Biochemist: The target is a rhodanese-like domain-containing protein from Verrucomicrobiales.

Target sequence: MKIIALLLSPLLVTLPVKAEPGKTKTGAIVHLNAREAAQLLIDKDEKKRPLIIDIRTSAEFREGHLEGARQIDFLEDDFSAKIRKLDRTRAYLIHCRSGGRSSHSLALWKKLGFKKVYHLDGGILAWEKARQPVIISKPR

Starting minibinder: MNFEDYKDRPEVQALVEYVKEGGSPTAISAPIRAFYALADEARVPDTYEAFDEFWAQAEEYLEKQ

A model of the two together, with the target as the first chain:
């Protein structure tokens, strides 16, 4: 399937899938690499800093996560319901381990009318590869 | 994650059935969640590209049936 909107920067430099709507650069979805996400999270204007949503499992989250992240598990049946309860006027940075789960979630964020959603391309693996910090919040 | 190595897993069988029934590759559905759970269990990259390739292999498998 060739839904080729354009040239070099279809932001989802993805191979075509059959009917992958909603993963476009239009609207509220903005894709970031790890360095861009890190800069956004420390922006001098605190109002520009998104809330971090980590959609990995609880086990993955406990092994290490971005500071301040809230965990909402993509694999659980209540994922969509939990996303629906978020404040849609806030900016969010969403990520998973390597980008697949969070990419799949984008249609939901867009359908629900979120004002601004930043997608961390490559997930926490890319974040760690770029030597960005993680914390471990394992309970005692 | 190689389709042929995992085709007998219940997760993959469910995904194949979902494809056969005309399921959307962009929905958040139980078969698609099961693919990512399987990738996590196997400790393999679960990028969107990996999903897309696996989906195409499921389609190819169905065409040969």
């Amino acid at each position: 399937m060739k839904i080729i909107a354009l040239l070099l920067s279809p932001l989802l430099v993805t191979l075509p899938v059959k009917a992958e709507p909603g993963k476009t650069k239009t609207g509220a979805i903005v894709h970031l690499n790890a360095r861009e996400a890190a800069q956004l999270l420390i922006d001098k204007d605190e109002k520009k800093r998104p809330l971090i949503i980590d959609i990995r499992t609880s086990a993955e989250f406990r092994e290490g996560h971005l500071e301040g992240a809230r965990q909402i598990d993509f694999l659980e049946d209540d994922f969509s319901a939990k996303i629906r309860k978020l404040d849609r006027t806030r900016a969010y940075l969403i990520h998973c381990r390597s980008g697949g789960r969070s990419s799949h979630s984008l249609a939901l964020w867009k359908k629900l009318g979120f004002k601004k959603v930043y997608h961390l391309d490559g997930g926490i693996l890319a974040w760690e590869k770029a030597r960005q910090p993680v914390i471990i919040s394992k309970p005692r | 994650m190689n389709f042929e190595d995992y085709k007998d897993r219940p997760e993959v069988q469910a995904l194949v059935e979902y494809v056969k029934e005309g399921g959307s590759p962009t929905a958040i559905s139980a078969p698609i969640r099961a693919f990512y759970a399987l990738a996590d269990e196997a400790r393999v990259p679960d990028t969107y590209e990996a999903f897309d390739e696996f989906w195409a292999q499921a389609e190819e498998y169905l065409e040969k049936q």

Structural biologist: All the structures and changes in binding here come from prediction, not measurement.

Biochemist: What happens when the binder takes F51Q and D52E, both in helix 3?

Structural biologist: It is predicted to bind far more weakly, so the start remains the running best. F51 rests against the target's H104, whereas glutamine turns to hydrogen-bond with target S98. D52 lies against target V17, while glutamate only grazes target S9 and P10. The binder shifts, and its D46 loses hydrogen bonds to target S98 and G100. Losing the aromatic ring may be the problem, but the replacements aren't tested separately.

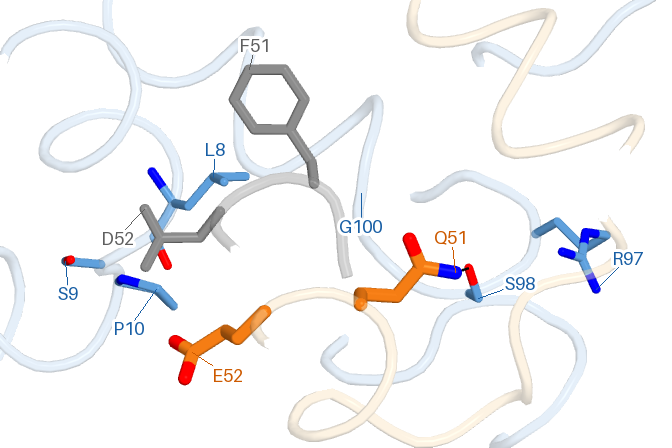
F51Q and D52E near target S9, P10 and S98, with the old binder laid onto the new pose, old side chains gray, new ones orange and target residues blue. Dashes in these pictures mark polar contacts in a single prediction; some don't hold up in repeat predictions, and the text doesn't count them.

Biochemist: What about I32V, in helix 2?

Structural biologist: That is predicted to be harmless, with no real gain, and I32 stays. Both side chains touch the target's H104, so the smaller branched hydrocarbon apparently suffices. Binder R33 also picks up a hydrogen bond to the backbone of target L75.

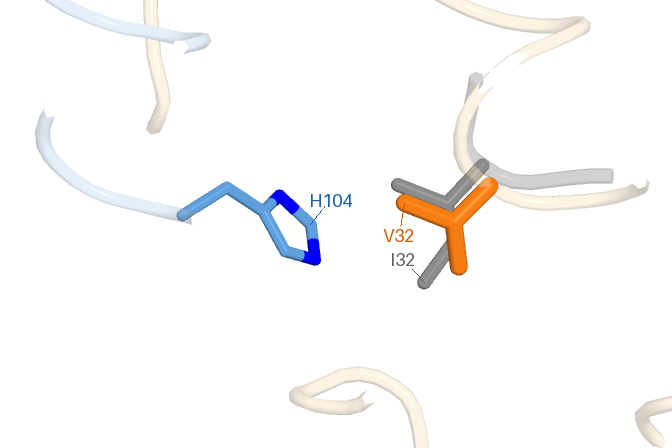
I32V beside target H104.

Biochemist: And P25Q, in the loop before that helix?

Structural biologist: The modelled interaction is about the same, so P25 stays. Proline and glutamine both hydrogen-bond to target H104 through their backbone, which probably explains why the side chain matters little.

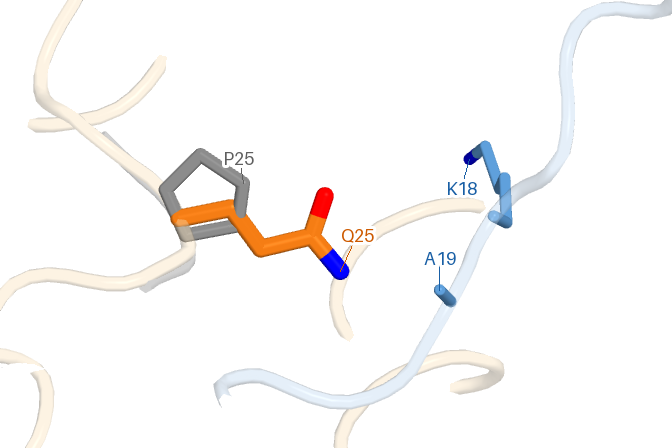
P25Q with target K18 and A19.

Biochemist: How do Y48W and D52Q do together in helix 3?

Structural biologist: They are predicted to leave binding essentially unchanged, and neither is kept. Tryptophan lies against target S103 and H104, as tyrosine does. Both positions lose touch with target V17, which suggests that contact is dispensable.

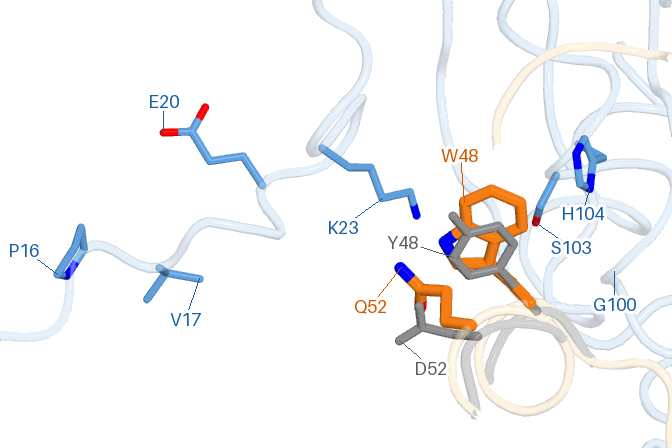
Y48W and D52Q near target V17, S103 and H104.

Biochemist: What does Y36V do in helix 2?

Structural biologist: It is predicted to diminish binding sharply, and is dropped. Y36 nestles among target F74, G100, R101 and H104, hydrogen-bonding to H104 and the backbone of G100. With valine, the binder cannot be placed reliably at all. Valine has no ring or hydroxyl and much less reach, so I infer that tyrosine anchors the interface.

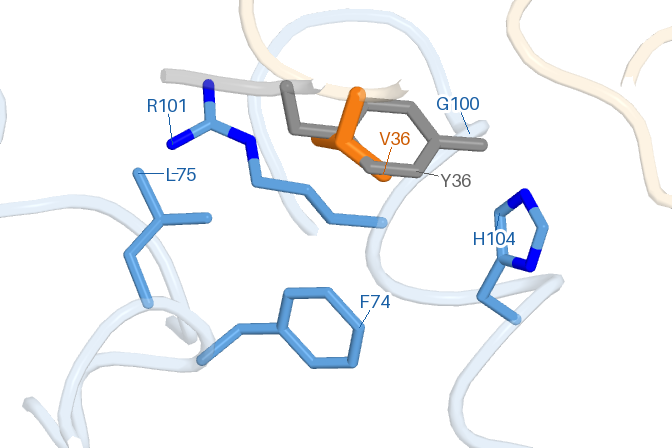
Y36V with target F74, G100, R101 and H104.

Biochemist: The next step pairs A39Q in helix 2 with D46W in the following loop. What comes of it?

Structural biologist: The modelled interaction gets weaker, and the start still leads. D46 forms salt bridges with target R97 and R101 and hydrogen-bonds to S98 and G100. Tryptophan leans on G100 and makes a backbone hydrogen bond to S98, but has no charge to offer the arginines. The binder shifts, and its Y36 loses the bond to G100. A39 only brushes target R97 and glutamine finds no lasting partner, so the lost acid is the likelier cause.

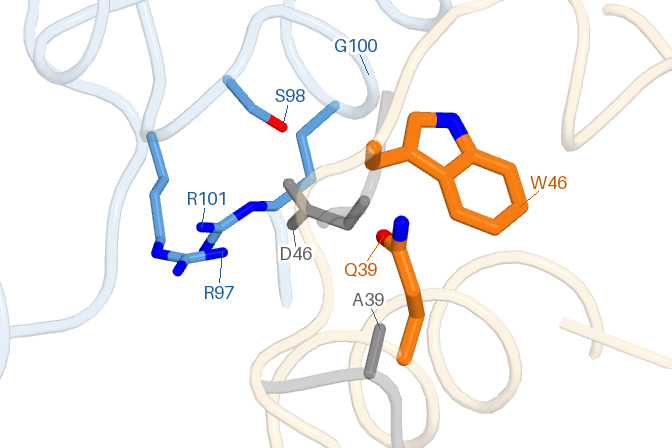
D46W and A39Q near target R97, S98, G100 and R101.

Biochemist: And F51T with E59Y, both in helix 3?

Structural biologist: This pair is predicted to weaken binding greatly, so it is set aside. Threonine gives up the contact F51 has with target H104. Tyrosine reaches target S9, where E59 has no stable partner. The binder moves, losing its P25 hydrogen bond to H104 and its D46 salt bridge to target R97. As in the first step, suspicion falls on the missing phenylalanine.

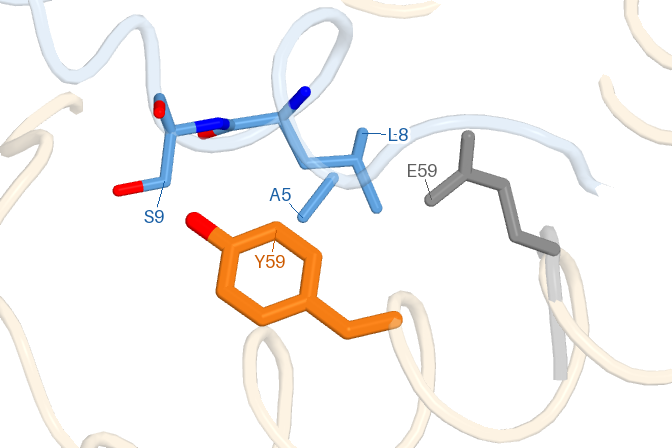
E59Y near target A5, L8 and S9, with the old binder laid onto the new pose.

Biochemist: What about T26D, in the loop before helix 2, together with Y48R?

Structural biologist: The pair is predicted to boost binding and becomes the running best. Arginine keeps tyrosine's contacts with target S103 and H104 but leaves V17. T26 skims target H104 and A107, and aspartate skims just H104. Arginine's long, flat-tipped side chain can plausibly stand in for a ring, but these contacts don't explain the gain or show which replacement supplies it.

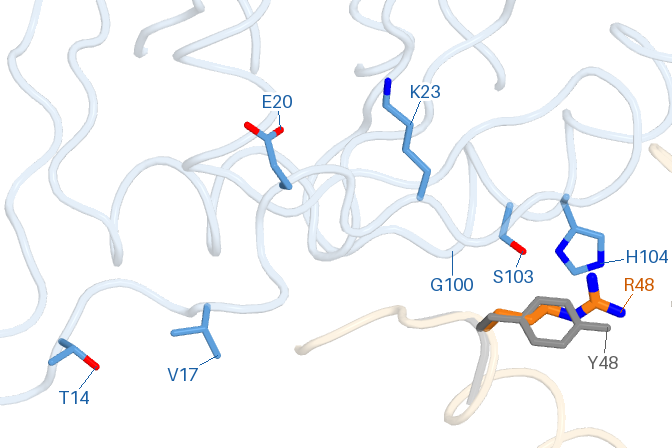
Y48R near target V17, S103 and H104.

Biochemist: On that design, what do the loop replacement A27S and D52Q do?

Structural biologist: Together they are predicted to be harmful, and neither is adopted. Alanine and serine both just graze target H104, and position 52 has no persistent contact before or after. The contacts offer no explanation.

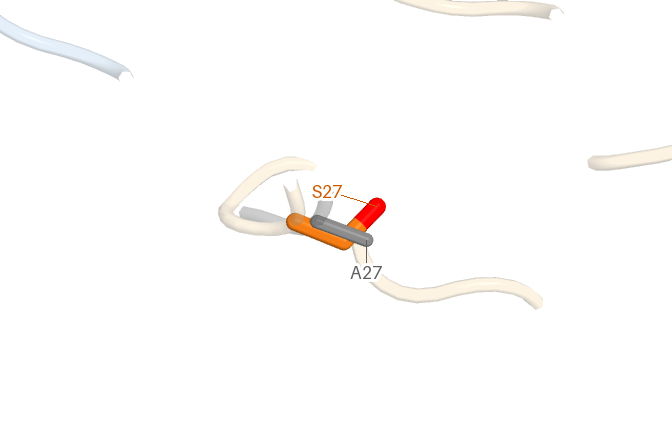
A27S, with no target residue close enough to be drawn.

Biochemist: And R48S with F51S?

Structural biologist: The binder is predicted to bind much more weakly, so the running best stands. R48 lies against target S103 and H104, and F51 against H104. With the serines, no dependable bound position emerges. They are probably too short to cover that histidine, though I can't divide the loss between them.

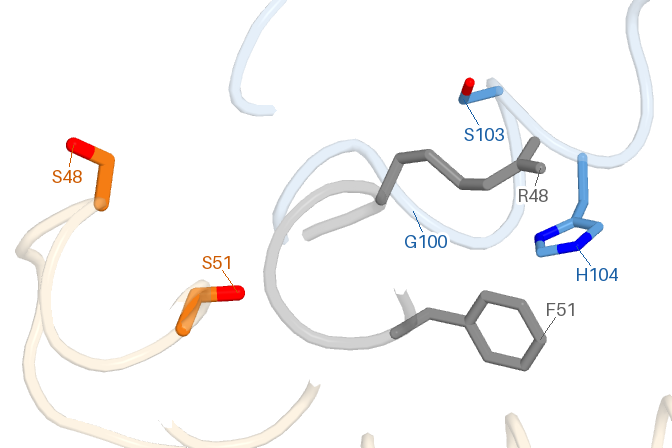
R48S and F51S near target G100, S103 and H104, with the variant laid onto the earlier design's pose.

Biochemist: Back in helix 2, how do R33H and A39D fare?

Structural biologist: The modelled interaction gets far weaker, and both are discarded. R33 lies along target F74 and L75 and forms a salt bridge with D77. Histidine keeps the packing and hydrogen-bonds to the F74 backbone, but, being shorter and mostly neutral, loses the salt bridge. Aspartate at 39 gives up alanine's light touch on target R97, and binder V44 loses its backbone bond to R97. The missing positive charge is a plausible cause, though A39D may contribute.

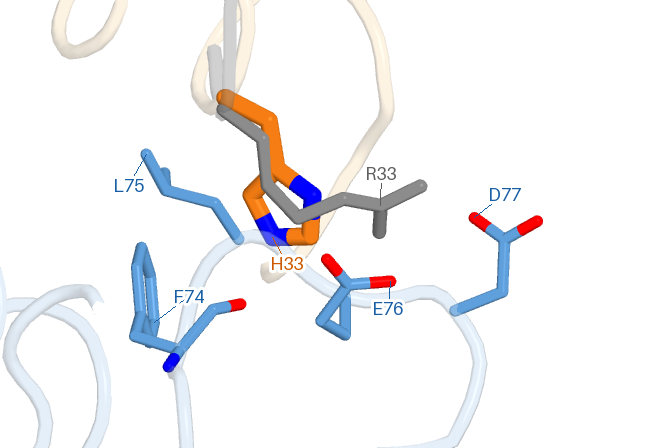
R33H with target F74, L75, E76 and D77.

Biochemist: What about Y36N with the loop replacement V44P?

Structural biologist: They are predicted to be very harmful and go no further. Y36 sits among target F74, G100, R101 and H104, and the V44 backbone bonds to target R97, but the variant has no trustworthy placement. Asparagine can hydrogen-bond yet lacks tyrosine's reach and ring, echoing Y36V. Proline may also distort the loop.

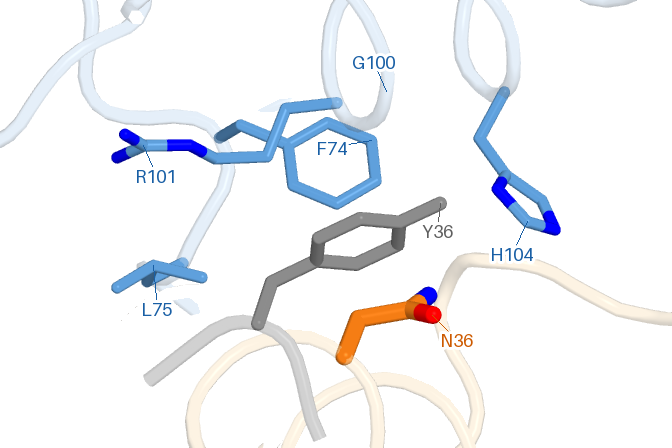
Y36N near target F74, G100, R101 and H104, with the variant laid onto the earlier design's pose.

Biochemist: And D26K combined with A27S?

Structural biologist: Predicted binding hardly moves, so the running best is retained. Both positions still only skim target H104, with lysine also brushing A107. Binder I28 trades target F79 for H104. Tolerance of a charge reversal suggests position 26 has no important charged partner, although the serine could mask an effect.

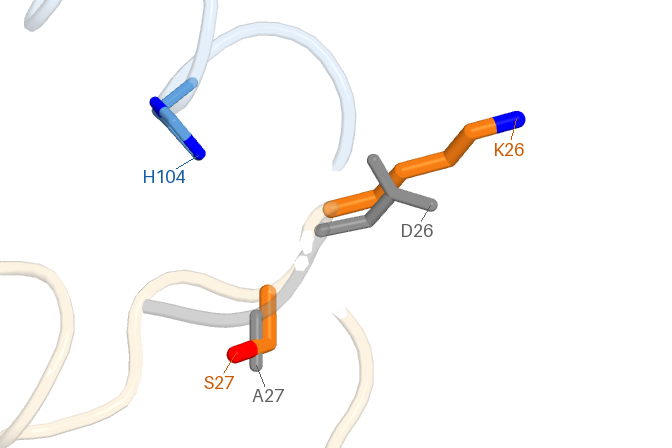
D26K and A27S beside target H104.

Biochemist: What follows from I28V and R43K, in the loops on either side of helix 2?

Structural biologist: They are predicted to strengthen binding, giving a new running best. Valine keeps isoleucine's contacts with the target's hydrophobic F74, F79 and L108, and also touches S105. Lysine drops the faint contact R43 has with target R97. Binder D46 gains a backbone hydrogen bond to target S98, while Y36 and D46 lose their bonds to G100, and V44 its bond to R97. Valine may fit the patch more snugly, but neither replacement is isolated.

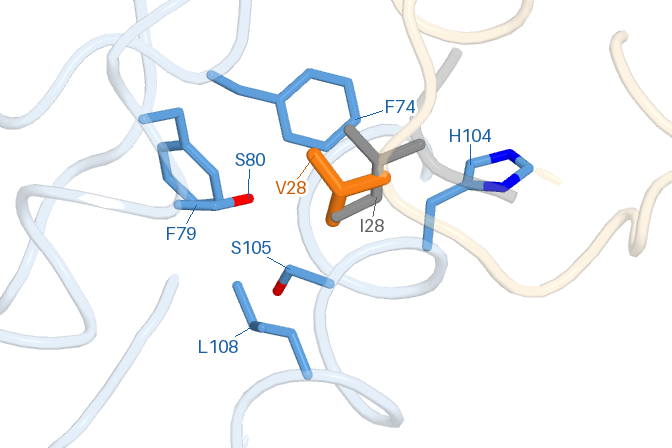
I28V among target F74, F79, S105 and L108.

Biochemist: What does A27S do by itself on this design?

Structural biologist: The binder is predicted to bind more tightly, and the serine joins the running best. Like alanine, it only grazes target H104, so the contacts don't account for the gain. The earlier pairs containing A27S bring no predicted benefit, so its effect may depend on the surrounding sequence.

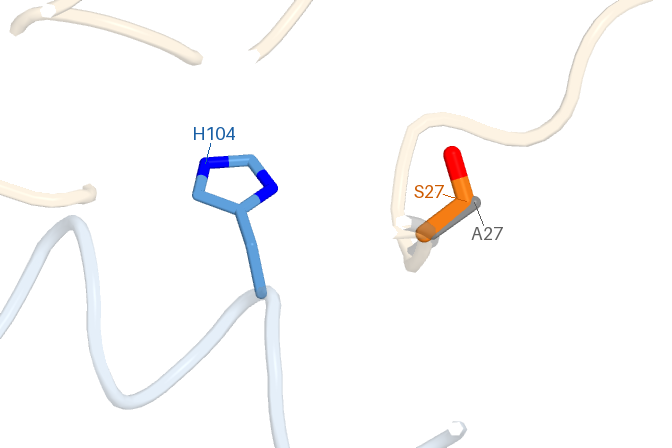
A27S beside target H104.

Biochemist: And D26T with R48L?

Structural biologist: That step is predicted to diminish binding, so D26 and R48 stay. In the running best, R48 hydrogen-bonds to target S103 and rests on H104. Leucine touches S103 but makes no such bond and leaves H104. Position 26 skims target H104 and A107 either way, and binder V28 loses target F79. Tyrosine, tryptophan and arginine at 48 all reach H104, so losing that contact is a reasonable, if unproven, explanation.

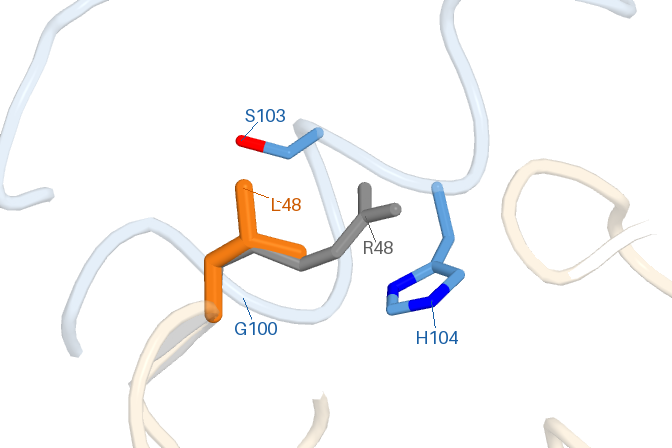
R48L near target G100, S103 and H104.

Biochemist: Which design is best overall?

Structural biologist: The one carrying T26D, A27S, I28V, R43K and Y48R. It is predicted to bind far more tightly than the start, and its interface is modelled with confidence.

Final sequence: MNFEDYKDRPEVQALVEYVKEGGSPDSVSAPIRAFYALADEAKVPDTREAFDEFWAQAEEYLEKQ

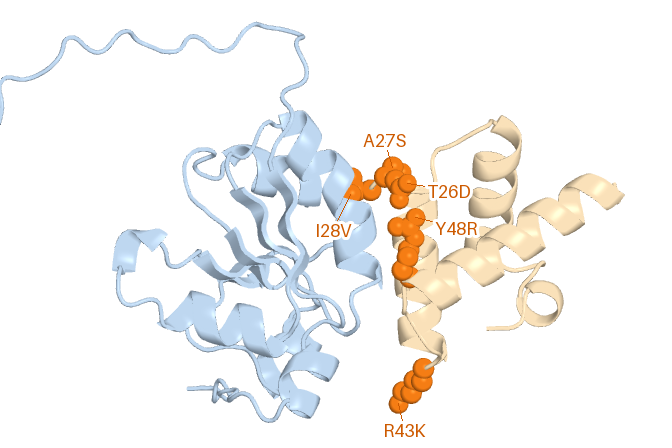
The whole final complex, with the target pale blue, the binder pale orange and side chains that differ from the start as orange spheres.

Biochemist: So what does this target want from a binder?

Structural biologist: The predictions favor surrounding the target's H104. That means tyrosine at binder position 36, phenylalanine at 51, a branched hydrophobic residue at 32, a backbone hydrogen bond from 25, and a long or aromatic side chain at 48, where arginine also bonds to target S103. They favor valine at 28 against target F74, F79 and L108, and serine at 27 in this setting. Charges should be complementary, with binder R33 facing target D77 and binder D46 facing target R97 and R101. Binder D40 sits near the like-charged target E60, but no replacement tests whether that matters.

What they disfavor is shrinking 36 or 51, short side chains at 48, and removing the charge at 33 or 46. Of those warnings, only the one for position 36 rests on a replacement made alone.